Recognition of a PqqD family chaperone by a nanobody

A surface that mixes acidic side chains, exposed backbone and hydrocarbon sets a binder competing tasks: it must displace water from the nonpolar parts while supplying partners for any polar groups it buries. The HPr-rel-A system PqqD family peptide chaperone of Accumulibacter sp. posed this problem to a nanobody across neighbouring helices and strands.

Target sequence: MGDAAREENLCVSRAAASSGLLWRSWEDDLYIVHQASSAETHVFNGPTAAILRLLDDRPLALDNLKTHVEEALGAQRGDLAEADFYFAVHRLDELGLIECVQAADDVR

Starting nanobody: EVQLVESGGGLVQAGGSLGLSCSASGLTLSDYTNGWYRQAPGKQREFVARITRSGRITYADTVKGRFTISRDNAKNTVYLQMNSLKPEDTAVYYCSSLRILRKEYWGQGTLVTVSS

Here is the predicted structure of the unmutated complex.
Amino acid sequence: MGDAAREENLCVSRAAASSGLLWRSWEDDLYIVHQASSAETHVFNGPTAAILRLLDDRPLALDNLKTHVEEALGAQRGDLAEADFYFAVHRLDELGLIECVQAADDVR
Amino acid sequence: EVQLVESGGGLVQAGGSLGLSCSASGLTLSDYTNGWYRQAPGKQREFVARITRSGRITYADTVKGRFTISRDNAKNTVYLQMNSLKPEDTAVYYCSSLRILRKEYWGQGTLVTVSS
Repeated sequence: MGDAAREENLCVSRAAASSGLLWRSWEDDLYIVHQASSAETHVFNGPTAAILRLLDDRPLALDNLKTHVEEALGAQRGDLAEADFYFAVHRLDELGLIECVQAADDVR
Repeated sequence: EVQLVESGGGLVQAGGSLGLSCSASGLTLSDYTNGWYRQAPGKQREFVARITRSGRITYADTVKGRFTISRDNAKNTVYLQMNSLKPEDTAVYYCSSLRILRKEYWGQGTLVTVSS
């Protein structure tokens, strides 16, 4: 039931908690990120940081996000393993730094 | 088993008001982006309003200023207050619960009819 619903092309945005992040680059491809809302400090790799930066301006469709990350990292399409990408998405979601904002037909 | 159940639909005269509720069982609504959508006869389902997990609210342009979405976490319920109703608001209204990398959940709908 609900098969006419928008089950694909979910859109991802920065969550409110991610507006207070403090960033510091650490070595190549690592970022130390302090989340003031939780008083926690995280270490993110390049792909994880790229997701957050890509979402600075606007929500993006999940279906397209991996390709955008690959482009931002200077990689070829398909170079980022799907498992690594979804691990990063899942981690950011569990930390409360990103959230679903709409189905694809609501997003430009 | 997850269920979303809309209620509060009915017949109302233009200019009137109506409040819809969406009660959830089997999931905690505050962990999801909760939304209202509507589908008029012969038309595609369209977005009405949404409240995200973090509390960010967005409305379709056609309802801004007239409709208000809210969530009561203690009652595990999402509301849509509809004011200044117009005949073009006539539709079946659906609530939804969406989260990244999770199954989408939809209610079965509640009919709102606005008579002129």

All structures, and all gains, losses or ties in binding, were computed rather than measured. Target residues are always identified as such; all others belong to the nanobody, numbered sequentially along its chain. Each variant was compared with the working design, the best obtained up to then.

1. The swap E104N neutralized a CDR3 glutamate that lay against target E7. Predicted binding was stronger than for the starting nanobody, and the variant became the working design. N104 rested on target L10, while R45 gained a salt bridge to target E8 and L98 reached target Q102. Removing an acid from beside another acid probably relieved repulsion.

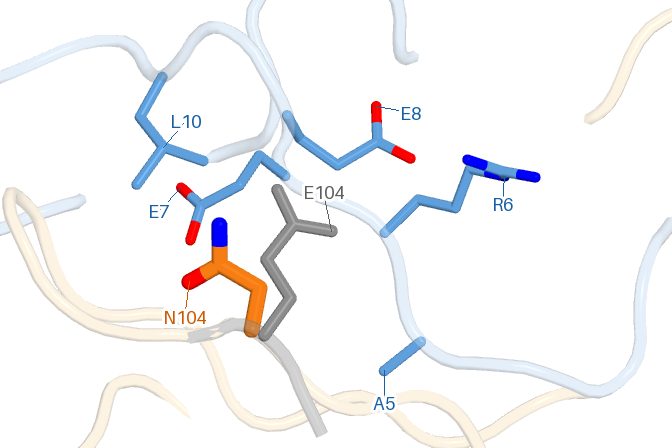
E104N is shown near target R6, E7, E8 and L10, with the old side chain gray, the new one orange and target residues blue. The close-ups each come from a single predicted structure, whose polar contacts are dashed; some don't hold up in repeat predictions, and the text doesn't count them.

2. L98S shortened a CDR3 leucine nestled among target strand residues L10, C100, Q102 and A103. The modelled complex appeared far less stable, and leucine stayed. No reliable binding geometry emerged, but a small hydroxyl side chain presumably could not cover this largely nonpolar patch.

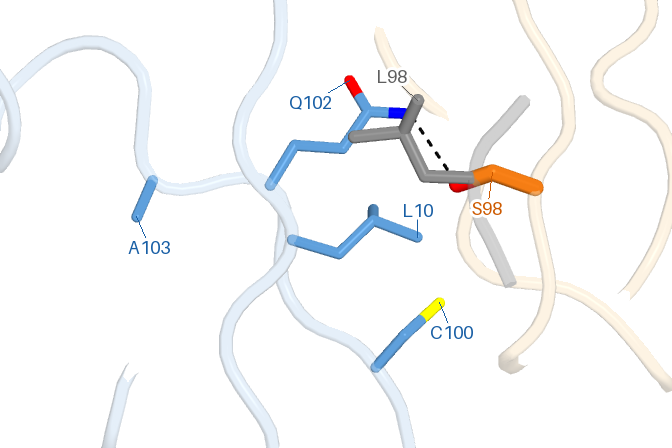
L98S is shown with target L10, C100, Q102 and A103.

3. R99K exchanged the CDR3 arginine that bridged to target helix residues D93 and E94. The swap was predicted to be strongly destabilizing and was dropped. The variant could not be placed with confidence. Since lysine preserved the charge, arginine's reach or its flat, hydrogen-bonding guanidinium group probably mattered.

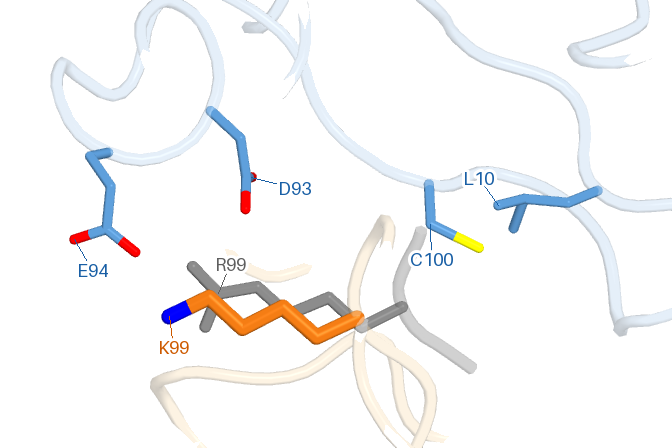
R99K is shown with target L10, D93, E94 and C100.

4. L98N put an amide where leucine met target L10, C100, Q102 and A103. Incorporating it was predicted to reduce affinity, so L98 remained. The pose was uncertain, but asparagine approaches leucine in size, which suggested that the site needed hydrophobicity as well as bulk.

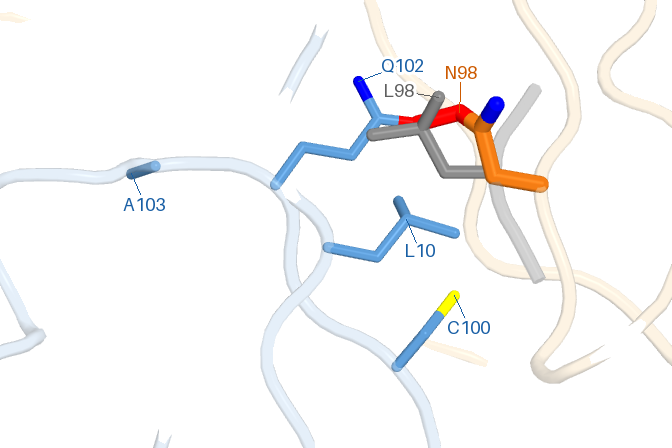
L98N is shown with target L10, C100, Q102 and A103.

5. T33S, R53Y and L101F came together. T33 in CDR1 had hydrogen-bonded to the backbone of target C100, R53 in CDR2 had held target D93 by backbone and carboxylate, and L101 in CDR3 had touched target Y86, V89 and H90. Computed binding was far weaker, and none was kept. No dependable pose resulted; losing the salt bridge was one plausible cause, though no swap could be singled out.

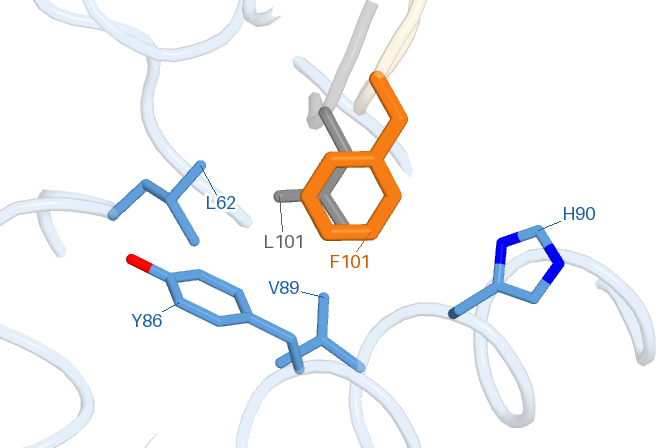
L101F is shown with target L62, Y86, V89 and H90.

6. L101Y alone replaced the leucine lying on target helix residues Y86, V89 and H90. The modelled complex appeared more stable and became the working design. Tyrosine retained those partners and added target L62, perhaps covering the helical surface more fully. Elsewhere, S54 gained a hydrogen bond to the backbone of target A16, while R45 lost its bridge to target E8.

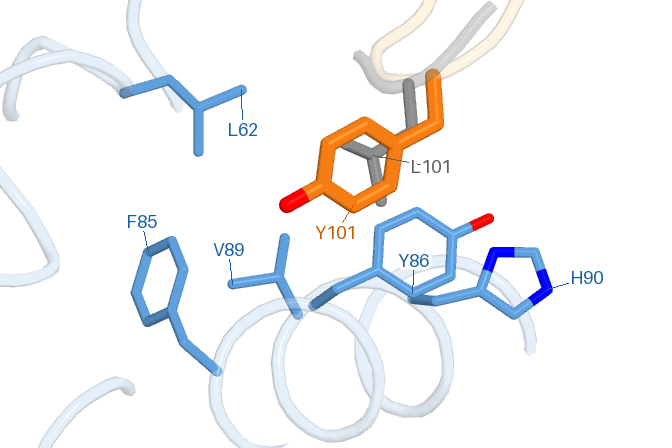
L101Y is shown with target L62, F85, Y86, V89 and H90.

7. R50K, R53H and Y101V altered, respectively, a CDR2 contact with target V101, the salt bridge to target D93 and the ring on the target's helices. The combination was predicted to be strongly destabilizing and was discarded. Its arrangement remained unresolved. Histidine's weak basicity and valine's short reach could each have contributed.

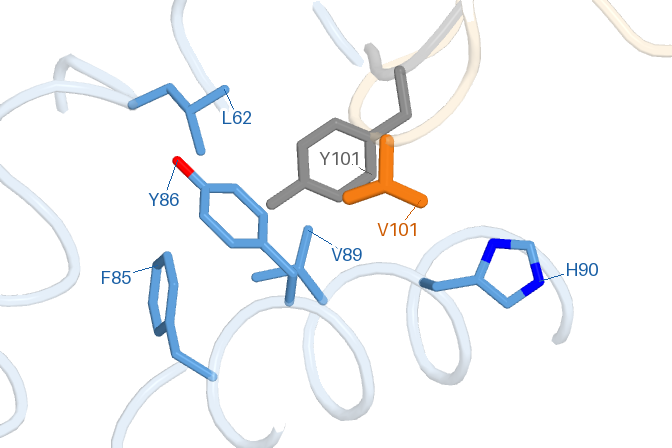
Y101V is shown with target L62, F85, Y86, V89 and H90.

8. I100K placed a charge where a CDR3 isoleucine sat against target L10, V12, L62 and D93. It was expected to reduce affinity sharply, and isoleucine stayed. No credible pose was found. Stripping water from lysine among mostly nonpolar neighbours probably cost more than the nearby acid could repay.

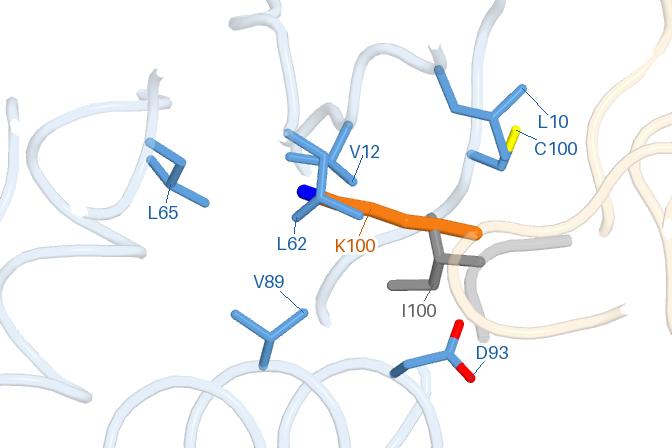
I100K is laid onto the earlier design's pose beside target L10, V12, L62 and D93.

9. T52S removed a methyl group from a CDR2 threonine that both touched and hydrogen-bonded to target E99. Predicted binding fell far below that of the working design, which was retained. The geometry was too uncertain to explain so large a loss from so small a change.

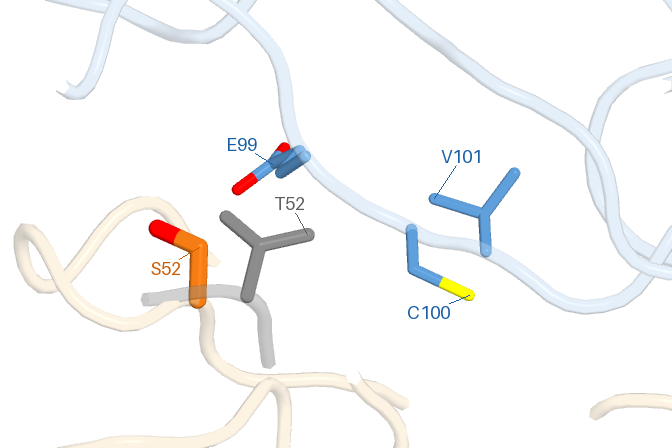
T52S is shown with target E99, C100 and V101.

10. T52S was next combined with R50M and T58D. T52 had engaged target E99, R50 had leaned on target V101, and T58 in CDR2 had no lasting partner. The modelled complex appeared more stable, and all three swaps entered the working design. S52 kept the hydrogen bond, M50 covered target V101, and D58 made no consistent contact. Framework Y37 and F47 gained target A103 and Q102, respectively, while I100 left target L10 and L62. Methionine may have suited valine better than a charged group did, but credit could not be divided, and serine's effect evidently depended on its neighbours.

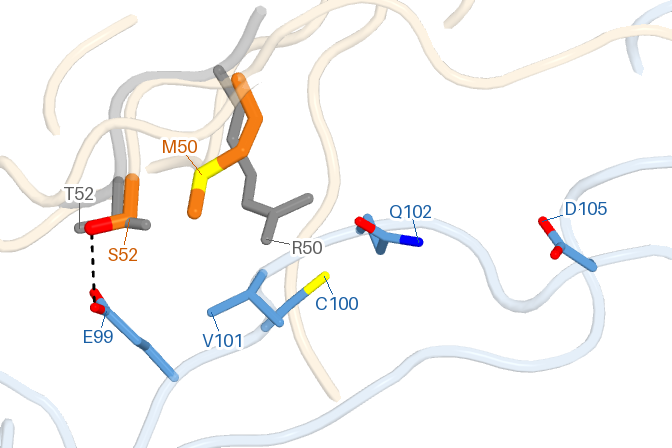
T52S and R50M are shown with target E99, C100, V101 and Q102.

11. R99G deleted the side chain paired with target D93. The computed verdict was strong destabilization, and R99 stayed. Glycine only grazed target L10 and C100, and both L98 and Y101 shed contacts, suggesting that the loop loosened as its salt bridge disappeared.

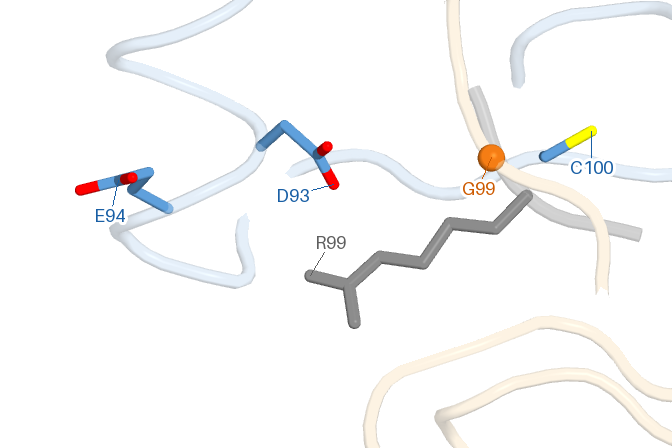
R99G is shown with target D93, E94 and C100.

12. S54N and R56Q in CDR2 accompanied R99H. S54 had hydrogen-bonded to target A16 and E99, R56 to target S13 and R14, and R99 had paired with target D93. Incorporating the set was predicted to reduce affinity greatly, and it was rejected. No trustworthy pose emerged. Losing R99 might have sufficed, leaving the other swaps' effects unknown.

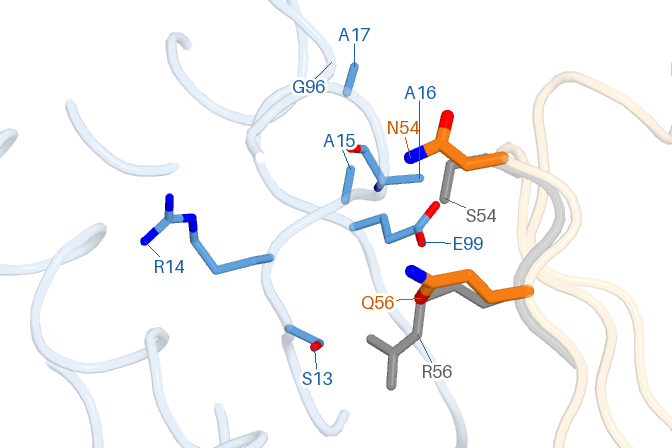
R56Q and S54N are laid onto the earlier design's pose beside target S13, R14, A16 and E99.

13. R56L, K103Y and N104Y replaced the arginine bonded to target S13 and R14, a CDR3 lysine without a regular partner, and an asparagine that now only brushed target L10. Predicted binding was weaker, and the working design stood. L56, Y103 and Y104 met target A16, A4 and L10, respectively. That packing apparently did not offset the lost hydrogen bonds and the separation of L98 from target C100 and Y101 from target H90.

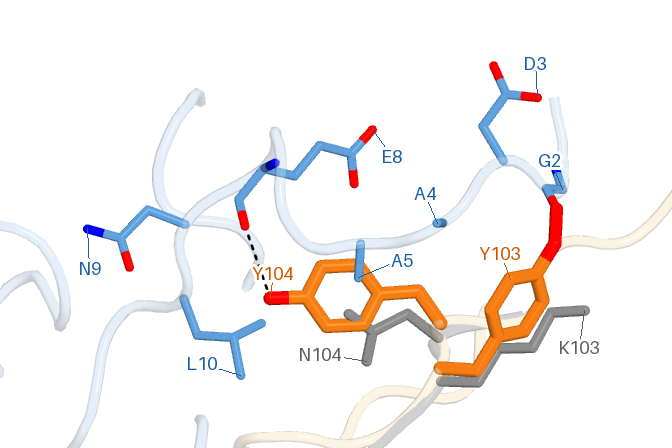
N104Y and K103Y are shown with target A4, E8, N9 and L10.

14. Y101L restored leucine where tyrosine covered target L62, Y86, V89 and H90. The modelled complex appeared about as stable as the working design, which kept tyrosine. Leucine relinquished only target L62, so that contact seemed dispensable in this background despite tyrosine's earlier advantage.

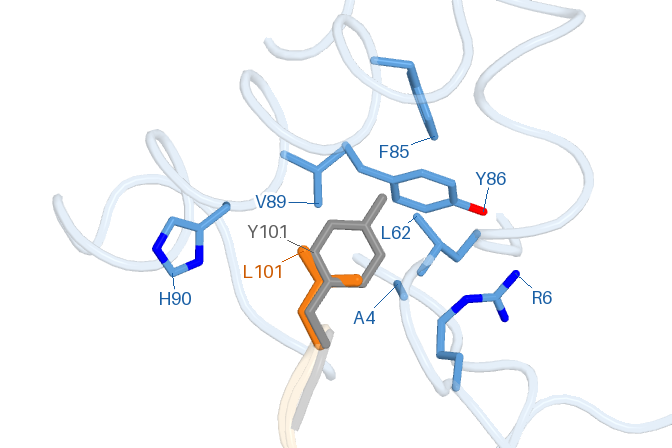
Y101L is shown with target L62, Y86, V89 and H90.

15. R53K replaced an arginine that bridged to target D93 and hydrogen-bonded to the backbones of target D93 and I98. The swap was computed to be destabilizing and was not kept. Lysine still held target D93 but missed target I98, and L98 lost much of its packing. The branched guanidinium probably linked the target's helix and strand in a way that an amine could not.

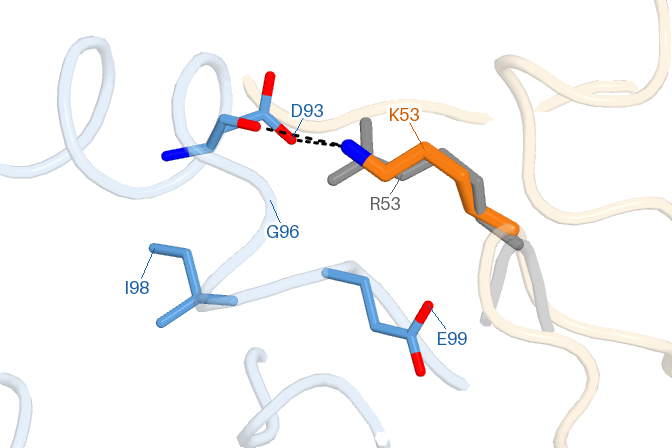
R53K is shown with target D93, G96, I98 and E99.

16. I100T changed the isoleucine now seated against target V12, D93, I98, E99 and C100. A steep drop in affinity was predicted, and I100 remained. The variant had no well-defined placement. Together with the lysine result, this suggested a need for substantial nonpolar bulk.

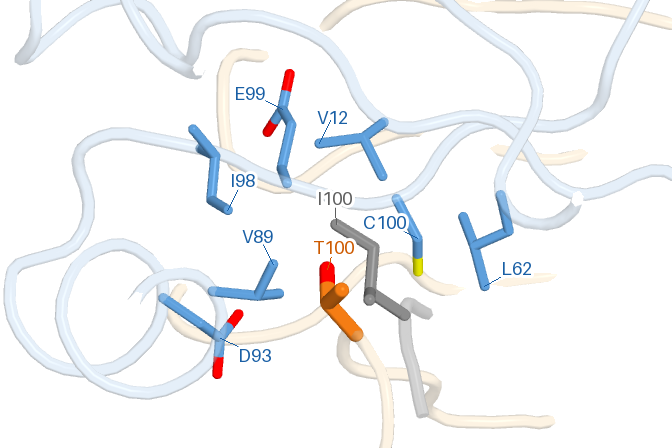
I100T is shown with target V12, D93, I98, E99 and C100.

17. R99K was tried in the current background, where arginine bridged only to target D93. Predicted binding was lower than for the working design, and arginine stayed. Lysine skimmed target L10, D93 and C100 without forming a salt bridge, again implying that charge alone was insufficient.

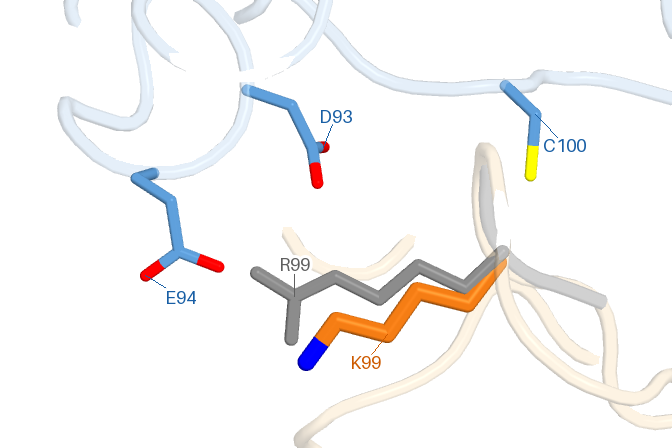
R99K is shown with target D93, E94 and C100.

18. R56H exchanged the arginine that hydrogen-bonded to target S13 and the backbone of target R14. The modelled complex appeared about equally stable, and the working design was unchanged. Histidine lost those bonds and made only glancing contact with target E99. The bonds may have offered little advantage over bonds to water.

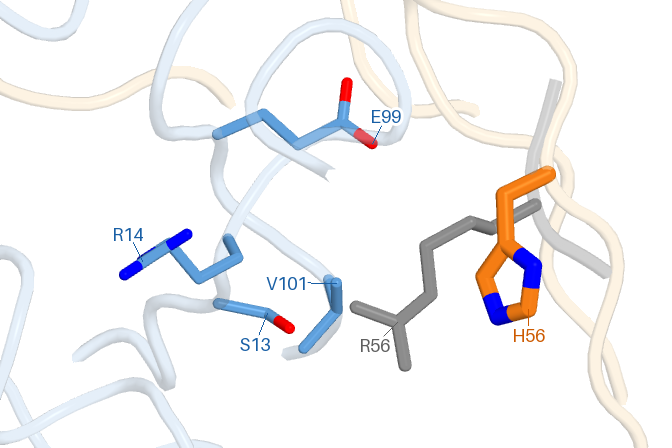
R56H is shown with target S13, R14, E99 and V101.

19. R99I substituted a branched hydrocarbon for the arginine paired with target D93. The prediction was strong destabilization, and the swap was discarded. No pose could be assigned reliably, but isoleucine presumably offered the carboxylate nothing in place of arginine's charge and hydrogen bonds.

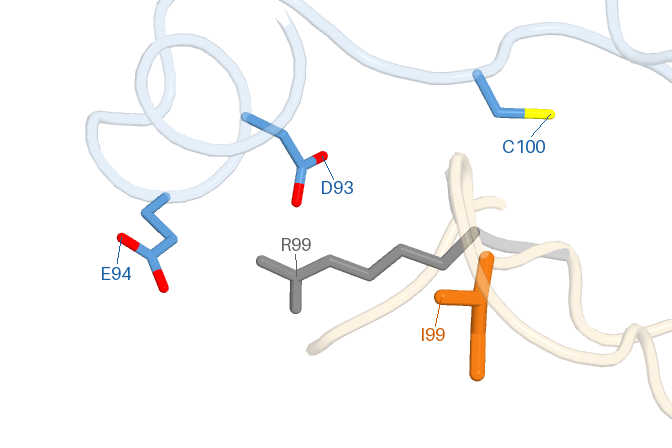
R99I is laid onto the earlier design's pose beside target D93, E94 and C100.

The best design overall was variant 10, carrying R50M, T52S, T58D, L101Y and E104N. Its predicted binding was far better than that of the starting nanobody, although its interface was modelled with only moderate confidence.

Final nanobody: EVQLVESGGGLVQAGGSLGLSCSASGLTLSDYTNGWYRQAPGKQREFVAMISRSGRIDYADTVKGRFTISRDNAKNTVYLQMNSLKPEDTAVYYCSSLRIYRKNYWGQGTLVTVSS

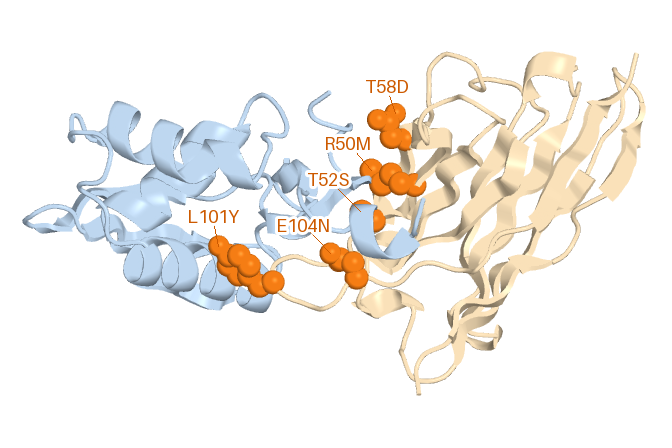
The whole final complex is shown with the target pale blue, the nanobody pale orange and the side chains that differ from the start as orange spheres.

The predictions favored a hydrophobic CDR3 surface supported by arginines. L98 and I100 supplied nonpolar bulk against the target's strands, tyrosine or leucine at position 101 covered the helix around target V89, and R53 and R99 converged on target D93. In CDR2, hydroxyl side chains at 52 and 54 bonded to target E99, although serine at 52 was favored only alongside M50 and D58. Position 104 did better with a neutral amide than an acid, and position 56 tolerated histidine. The swaps to avoid, on these predictions, were polar residues at 98 or 100, T52S on its own, and replacement of R53 or R99, even by lysine.